# An antibody Fv against a Paracoccaceae carrier domain

The target is a carrier domain-containing protein from Paracoccaceae, and the sequence used here may represent just one domain of it.

Target sequence: MTKLDADQVIAWTTKYLTDFLDLPPEAFDLDAEFAALGLDSVDSVIIGGAFEETFNCEIDATLFLRNANLRSLIDDLRQSGLVA

The binder is an antibody Fv, with residues numbered sequentially along each chain and not by an antibody numbering scheme.

Starting design: VH: QVQLTESGPGLVAPSQSLSITCTVSGFSLTDYKVHWVRQPPGKGLEWLVVIWWDDDKYYNSALKSRLSISKDNSKSQVFLKMNSLQTDDTAMYYCARLGNSAYWGQGTTLTVSS VL: DIELTQSPATLSVTPGDSVSLSCRASQSVSSALHWYQQKSHESPRLLIKYAFASMSGIPSRFSGSGSGTDFTLSINSVETEDFGMYFCQQSFSDALTFGGGTKLEIK

A model of the two together, with the target as the first chain:
Amino acid sequence: MTKLDADQVIAWTTKYLTDFLDLPPEAFDLDAEFAALGLDSVDSVIIGGAFEETFNCEIDATLFLRNANLRSLIDDLRQSGLVA
Amino acid sequence: QVQLTESGPGLVAPSQSLSITCTVSGFSLTDYKVHWVRQPPGKGLEWLVVIWWDDDKYYNSALKSRLSISKDNSKSQVFLKMNSLQTDDTAMYYCARLGNSAYWGQGTTLTVSS
Amino acid sequence: DIELTQSPATLSVTPGDSVSLSCRASQSVSSALHWYQQKSHESPRLLIKYAFASMSGIPSRFSGSGSGTDFTLSINSVETEDFGMYFCQQSFSDALTFGGGTKLEIK
């Protein structure tokens, strides 16, 4: 339906990951690598499910696994048509 | 080492206001959110409010009209205020950092009694 | 706010029994459901985060399962130190909620 706002997705993901990984917000910028911050493959699937429920959308189960950082993730979502 | 410590008045009369302070150490309030949770004697846990590192706030919808939360990052303190106290507000009040790990204060008892 | 309903309210068991505690959410919380243990005069202790991930130091007899709206905490072969209160808590919403609790008591 309506495409998601990139800033909304960035803000949600940043707050979710700071809580999930128990890290300060300055650890996250668009280029901070999820793996270097401690996100593993099980975590990626959990976050993907929370994303779907929060934004009432369907995403590829591998979205957070195949994207190394927020910039890559946003670009991926734009290419798939979910983000404007 | 992460620690949270509650400080409050202990005994308050009905219709008055509660003011309690959470003092934190081992982490910065510019980095982590802090929650308030209460537990009436012999009853379950009731979440009250959260203040995020960027000052976003979210409230228990049933209590929102009586609650306010603020913080002083430089003093490492979070402040809870609850107005119009009634006897059923009698509880243990906790501040907590709830995320990947959970850190709870020891709690402070509030008794609302005439 | 998302309501969490725990059942049963009380479980009376003998040490060595295996039990299951239920938590049902009024709407989907994905996997953002956590289990706490609370003993008398103590702060709550986080046992299981995100439905199934055990915290460090939690005995292996504790396990969690479920997603969406229906969640279970299982305790295989209950030990005497396990008696107390158990609460579920969701973090899917920015406004957290706790279930009403299940009391695990000796028969």

The site is mostly helical. One stretch of the target, from K15 to E26, mixes charged and hydrophobic side chains and includes a loop at D22, L23 and P24. Another, from V42 to T54, presents V42, I46, G49, A50 and E53. In the starting design, the heavy chain lies over the first stretch, and the light chain reaches from F20 across the second.

All structures and binding effects here are computed, so however plausible they look, none has been measured. Each design is made from the baseline, the best design so far, and compared with it.

## CDR-H3 beside target D19

Heavy-chain N100G changes an asparagine that packs against target F20 and D22 and forms a backbone-to-backbone hydrogen bond with D19. The design ranks higher and becomes the baseline. Glycine keeps the hydrogen bond but gives up the packing. Some packing also disappears elsewhere: heavy-chain D31 on target P25, heavy-chain K33 on D19, and light-chain Y50 on I46. These losses do not explain a gain, but glycine may let the loop meet D19 with less strain.

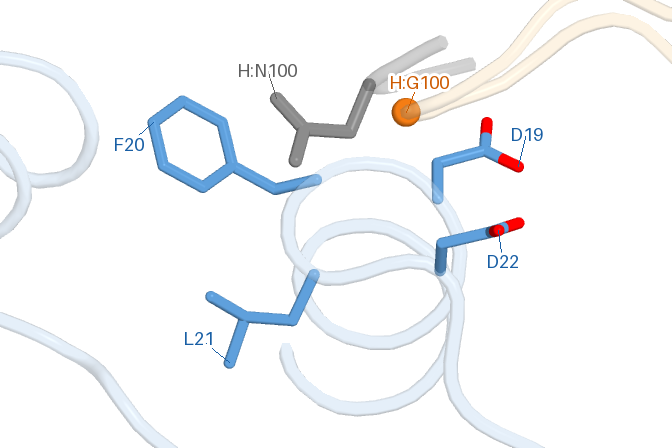
Heavy-chain N100G near target D19, F20, L21 and D22, with the old side chain in gray, the new residue in orange and the target in blue. Each close-up shows one of several predicted models, with close polar atoms joined by dashes; a bond that most other predictions lack is treated as absent in the text.

Heavy-chain L98 only grazes target D19, and L98E replaces it with an acid. The predicted effect is strongly negative, and the baseline stays. The model no longer settles on a reliable binding pose. A carboxylate here could be repelled by D19, or it could disturb a loop that relies on a hydrophobic side chain.

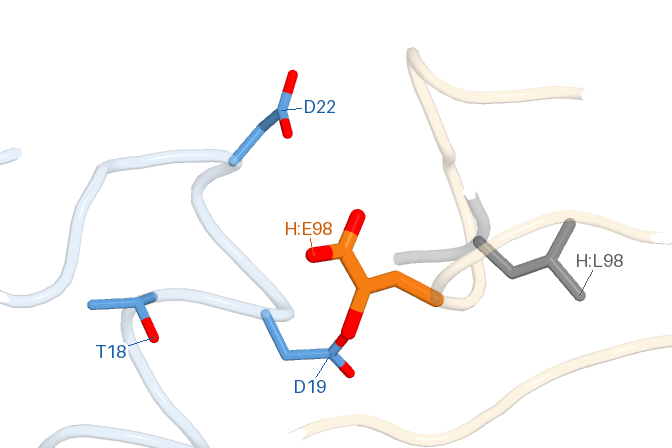
Heavy-chain L98E, shown with target T18, D19 and D22.

## Light-chain aromatics and the base of CDR-H3

Light-chain F92N, in CDR-L3, removes a ring that rests against target E53. The ranking is about the same, so the mutation is not kept. The asparagine forms a hydrogen bond with E53, which suggests that a polar contact and ring packing are of similar value beside this glutamate.

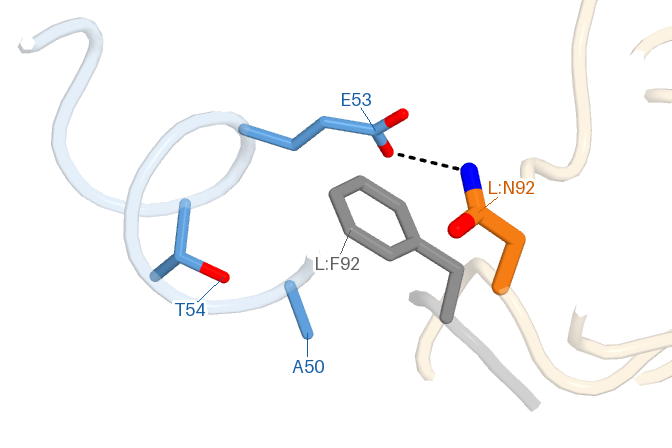
Light-chain F92N with target A50, E53 and T54.

In CDR-L2, light-chain F52 lies against the target's hydrophobic V42 and I46. With F52M, predicted binding is essentially unchanged, and phenylalanine stays in the baseline. The methionine makes no persistent contact with the target, so the original packing apparently contributes little, even though it pairs well-matched side chains.

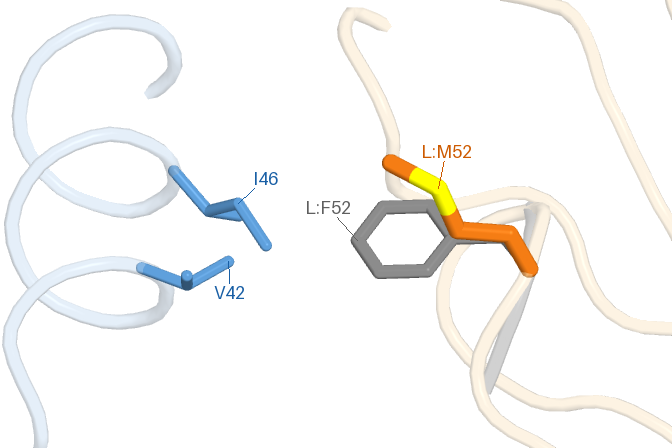
Light-chain F52M beside target V42 and I46.

Light-chain Y50L puts a branched aliphatic side chain in place of a tyrosine that packs on target F20. This design is predicted to bind much more weakly and is set aside. Its placement on the target becomes uncertain. Hydrophobicity alone seems insufficient here, perhaps because leucine lacks the reach and flat face that tyrosine offers to F20.

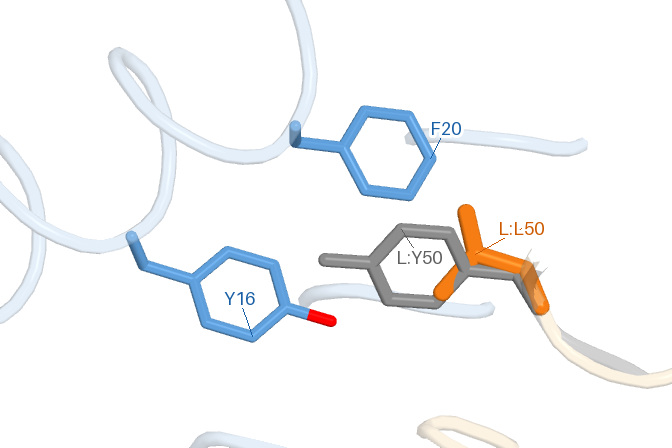
Light-chain Y50L laid onto the earlier design's pose, with target Y16 and F20.

Heavy-chain L98R places a positive charge where leucine makes only marginal contact with target D19. It ranks far lower, and leucine is retained. No dependable pose emerges, although arginine could in principle pair with the aspartate. Since both charges fare badly, repulsion from D19 cannot be the whole explanation. The position more likely needs a nonpolar side chain to support CDR-H3.

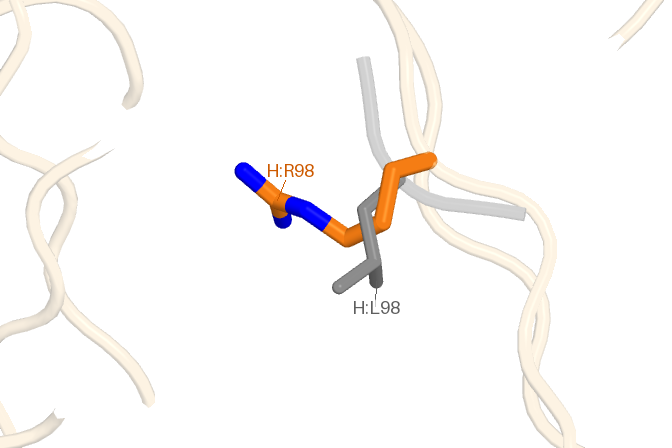
Heavy-chain L98R, with no target residue close enough to be drawn.

## Around target Y16, D19 and F20

Light-chain A32, in CDR-L1, has no consistent contact with the target, and A32N gives it a longer, polar side chain. The mutation is predicted to strengthen binding greatly and joins heavy-chain N100G in the baseline. The asparagine both hydrogen-bonds to target Y16 and packs against it, while light-chain Y50 regains contact with I46. A tyrosine offers a polar hydroxyl as well as a ring, and the small amide seems well sized to engage this previously unused partner.

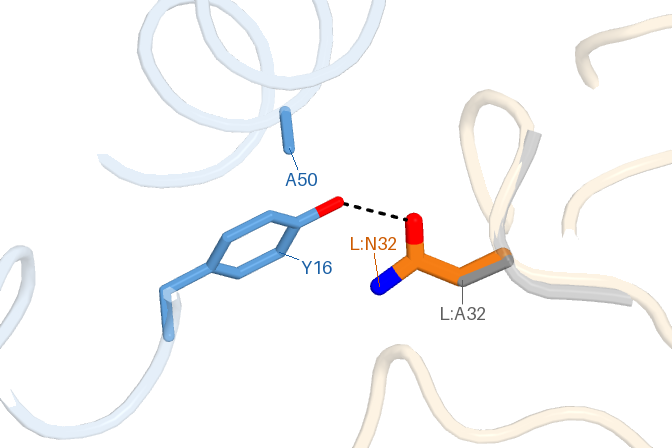
Light-chain A32N with target Y16 and A50.

Heavy-chain K33N, in CDR-H1, replaces the lysine that forms a salt bridge with target D19. The design ranks far below the baseline and is dropped. The complex cannot be modelled with confidence. Asparagine is shorter and uncharged, so the likely cause is the loss of a charge pair that helps locate the heavy chain.

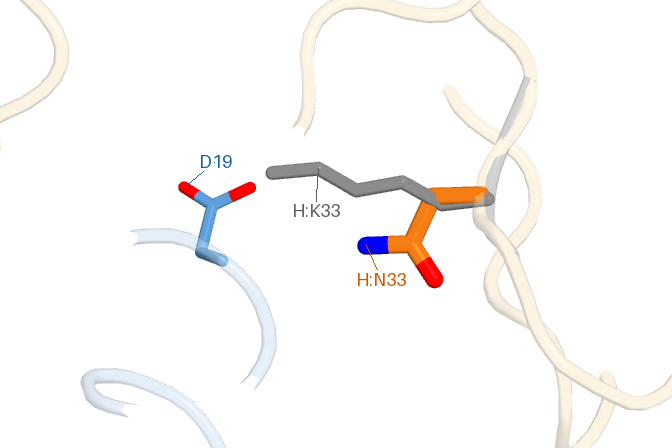
Heavy-chain K33N laid onto the earlier design's pose, beside target D19.

Light-chain Y50 now packs on both target F20 and I46, and Y50N exchanges its ring for a small amide. Predicted binding is much weaker, so tyrosine remains. The asparagine still touches F20 but does not reach I46. Together with the leucine result, this suggests that the position needs a broad aromatic surface, which neither smaller side chain supplies.

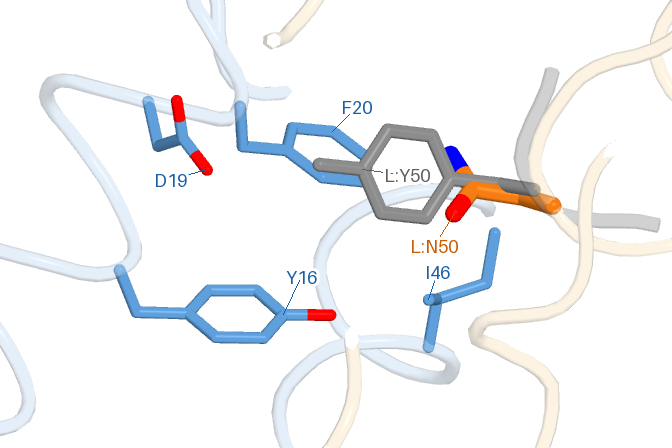
Light-chain Y50N with target Y16, D19, F20 and I46.

## Aromatics of CDR-H1 and CDR-H2

Heavy-chain Y32I alters a tyrosine that hydrogen-bonds to the backbone of target D22 and packs against D22 and L23. The predicted effect is large and negative, and the mutation is not carried forward. The model finds no convincing pose. Isoleucine has neither a hydroxyl nor a ring to lay along the target loop, and this design cannot tell which loss matters more.

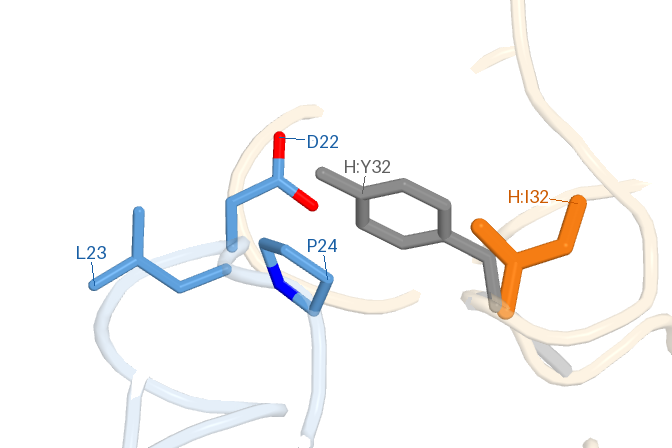
Heavy-chain Y32I laid onto the earlier design's pose, with target D22, L23 and P24.

Heavy-chain W52 packs against target K15, and W52R swaps its indole for a positively charged group. The design ranks much lower, leaving the baseline as it is. Again the binding pose is unresolved. Tryptophan is a good surface for the long side chain of a lysine, whereas arginine probably removes that surface and brings like charges together.

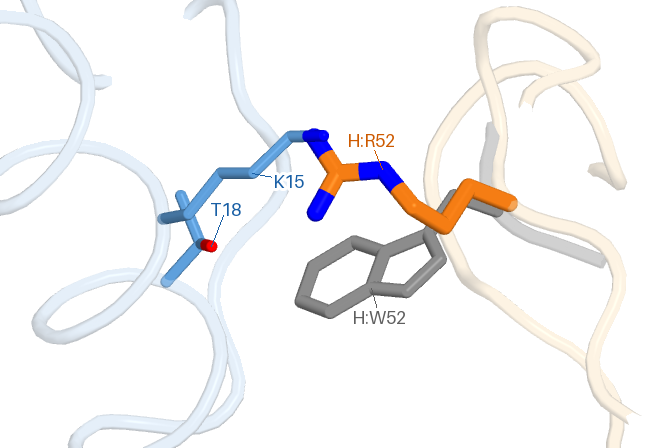
Heavy-chain W52R laid onto the earlier design's pose, with target K15 and T18.

## CDR-L1 and CDR-L2 along the target helices

Light-chain S30W introduces a bulky ring where serine hydrogen-bonds to the backbone of target A50. It is predicted to weaken binding sharply and is not adopted. The tryptophan hydrogen-bonds to the backbone of G49 instead and packs on G49 and E53. Light-chain S31 gains contact with I46, but light-chain S28 loses its hydrogen bond to E53. The large side chain may push CDR-L1 out of its preferred position, at a cost the added contacts do not repay.

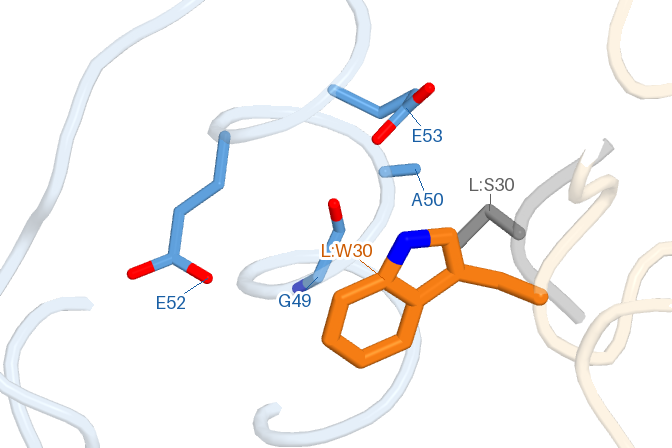
Light-chain S30W with target G49, A50, E52 and E53.

Light-chain A53M lengthens a CDR-L2 residue that has no stable contact with the target. This design is predicted to bind more tightly and becomes the baseline, with heavy-chain N100G and light-chain A32N retained. The methionine packs on target F20, while light-chain Y50 loses its contact with I46. A flexible, nonpolar side chain suits the phenyl ring, and covering more of F20 probably accounts for the gain.

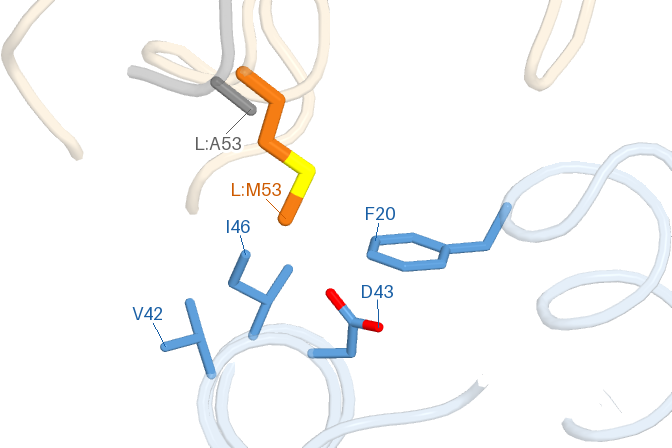
Light-chain A53M with target F20, V42, D43 and I46.

In this baseline, light-chain S30 only brushes target I46, G49, A50 and E53. S30T adds a methyl group and ranks about level, so serine stays. The threonine packs on G49, A50 and E53, and light-chain S31 and Y50 both gain contact with I46. The hydrogen bond from light-chain S28 to E53 is lost, as it is with tryptophan. That loss alone is therefore unlikely to explain the tryptophan result, and side-chain size is the better candidate.

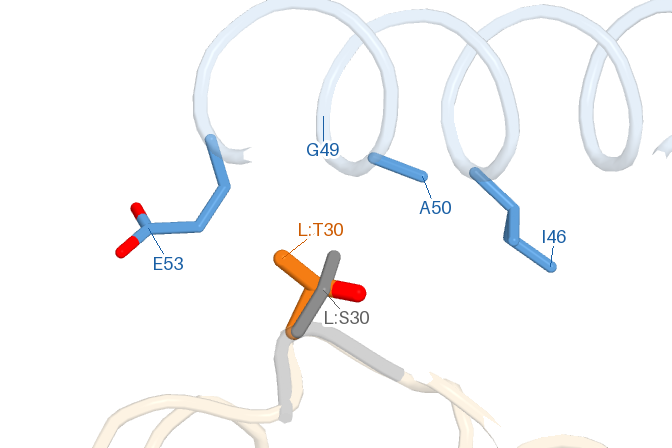
Light-chain S30T with target I46, G49, A50 and E53.

## The heavy chain near target K15 and D19

Heavy-chain D56T removes an aspartate that forms a salt bridge with target K15. The predicted effect is neutral, and the baseline keeps aspartate. Threonine makes no lasting target contact. Heavy-chain D54 also loses its salt bridge to K15, and heavy-chain W53 shifts its packing from K15 to T18. These charge pairs seem to add little, perhaps because water competes for them or because the new packing compensates.

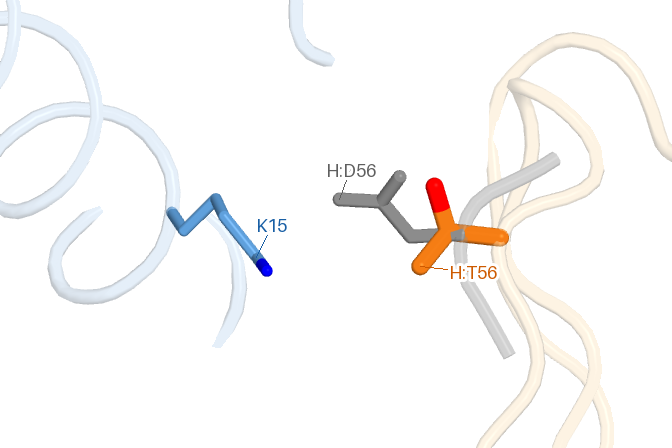
Heavy-chain D56T beside target K15.

Heavy-chain L98I changes the branching of the leucine that sits at the edge of contact with target D19. The ranking hardly moves, and the mutation is not kept. Isoleucine touches D19 just as lightly. Its tolerance, set against the results for glutamate and arginine, supports the idea that this position needs a hydrophobic residue for the antibody's own packing.

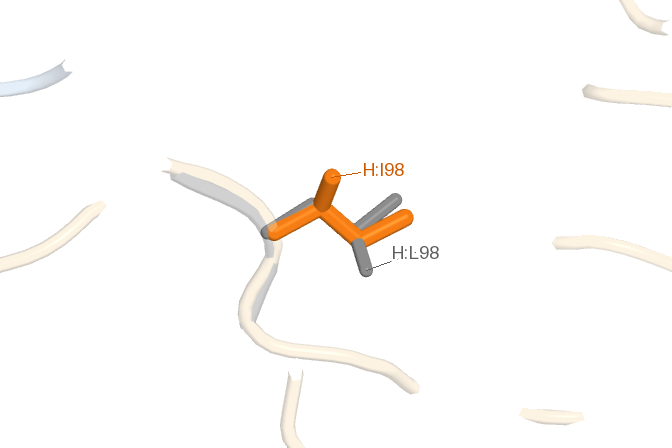
Heavy-chain L98I, with no target residue near enough to appear.

## What the target wants from a binder

The best design overall carries heavy-chain N100G and light-chain A32N + A53M. It ranks far higher than the starting design, and its interface is predicted with confidence.

Final design: VH: QVQLTESGPGLVAPSQSLSITCTVSGFSLTDYKVHWVRQPPGKGLEWLVVIWWDDDKYYNSALKSRLSISKDNSKSQVFLKMNSLQTDDTAMYYCARLGGSAYWGQGTTLTVSS VL: DIELTQSPATLSVTPGDSVSLSCRASQSVSSNLHWYQQKSHESPRLLIKYAFMSMSGIPSRFSGSGSGTDFTLSINSVETEDFGMYFCQQSFSDALTFGGGTKLEIK

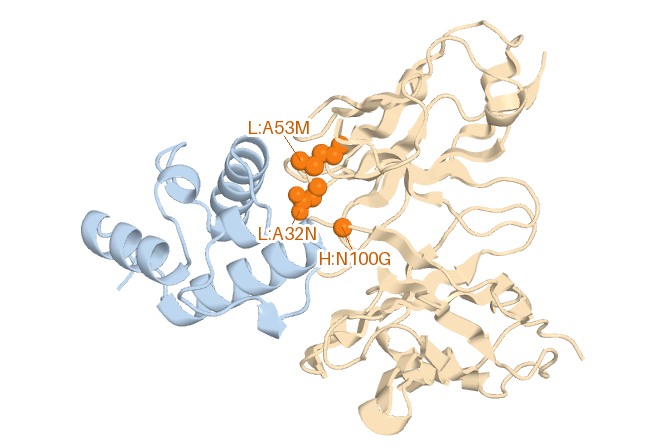
The whole final complex, with the target in pale blue, the binder in pale orange and the side chains that differ from the start as orange spheres.

The predictions favor a binder centered on the target stretch from K15 to the D22 loop. On the heavy chain, they favor tryptophan at 52 against target K15, lysine at 33 paired with D19, and tyrosine at 32 along D22 and L23. Glycine is preferred to asparagine at heavy-chain 100, where the backbone bonds to D19. Heavy-chain R97 and S101 also engage D22 in the final model, though neither is tested by mutation.

On the light chain, the predictions favor asparagine at 32 to bond with target Y16, and tyrosine at 50 with methionine at 53 to cover F20. Light-chain 52 and 92 and heavy-chain 56 look more permissive, each accepting the substitution tried.

The changes to avoid, according to these predictions, are a charge of either sign at heavy-chain 98, a bulky residue at light-chain 30, loss of the lysine at heavy-chain 33, and loss of the rings at heavy-chain 32 and 52 or light-chain 50.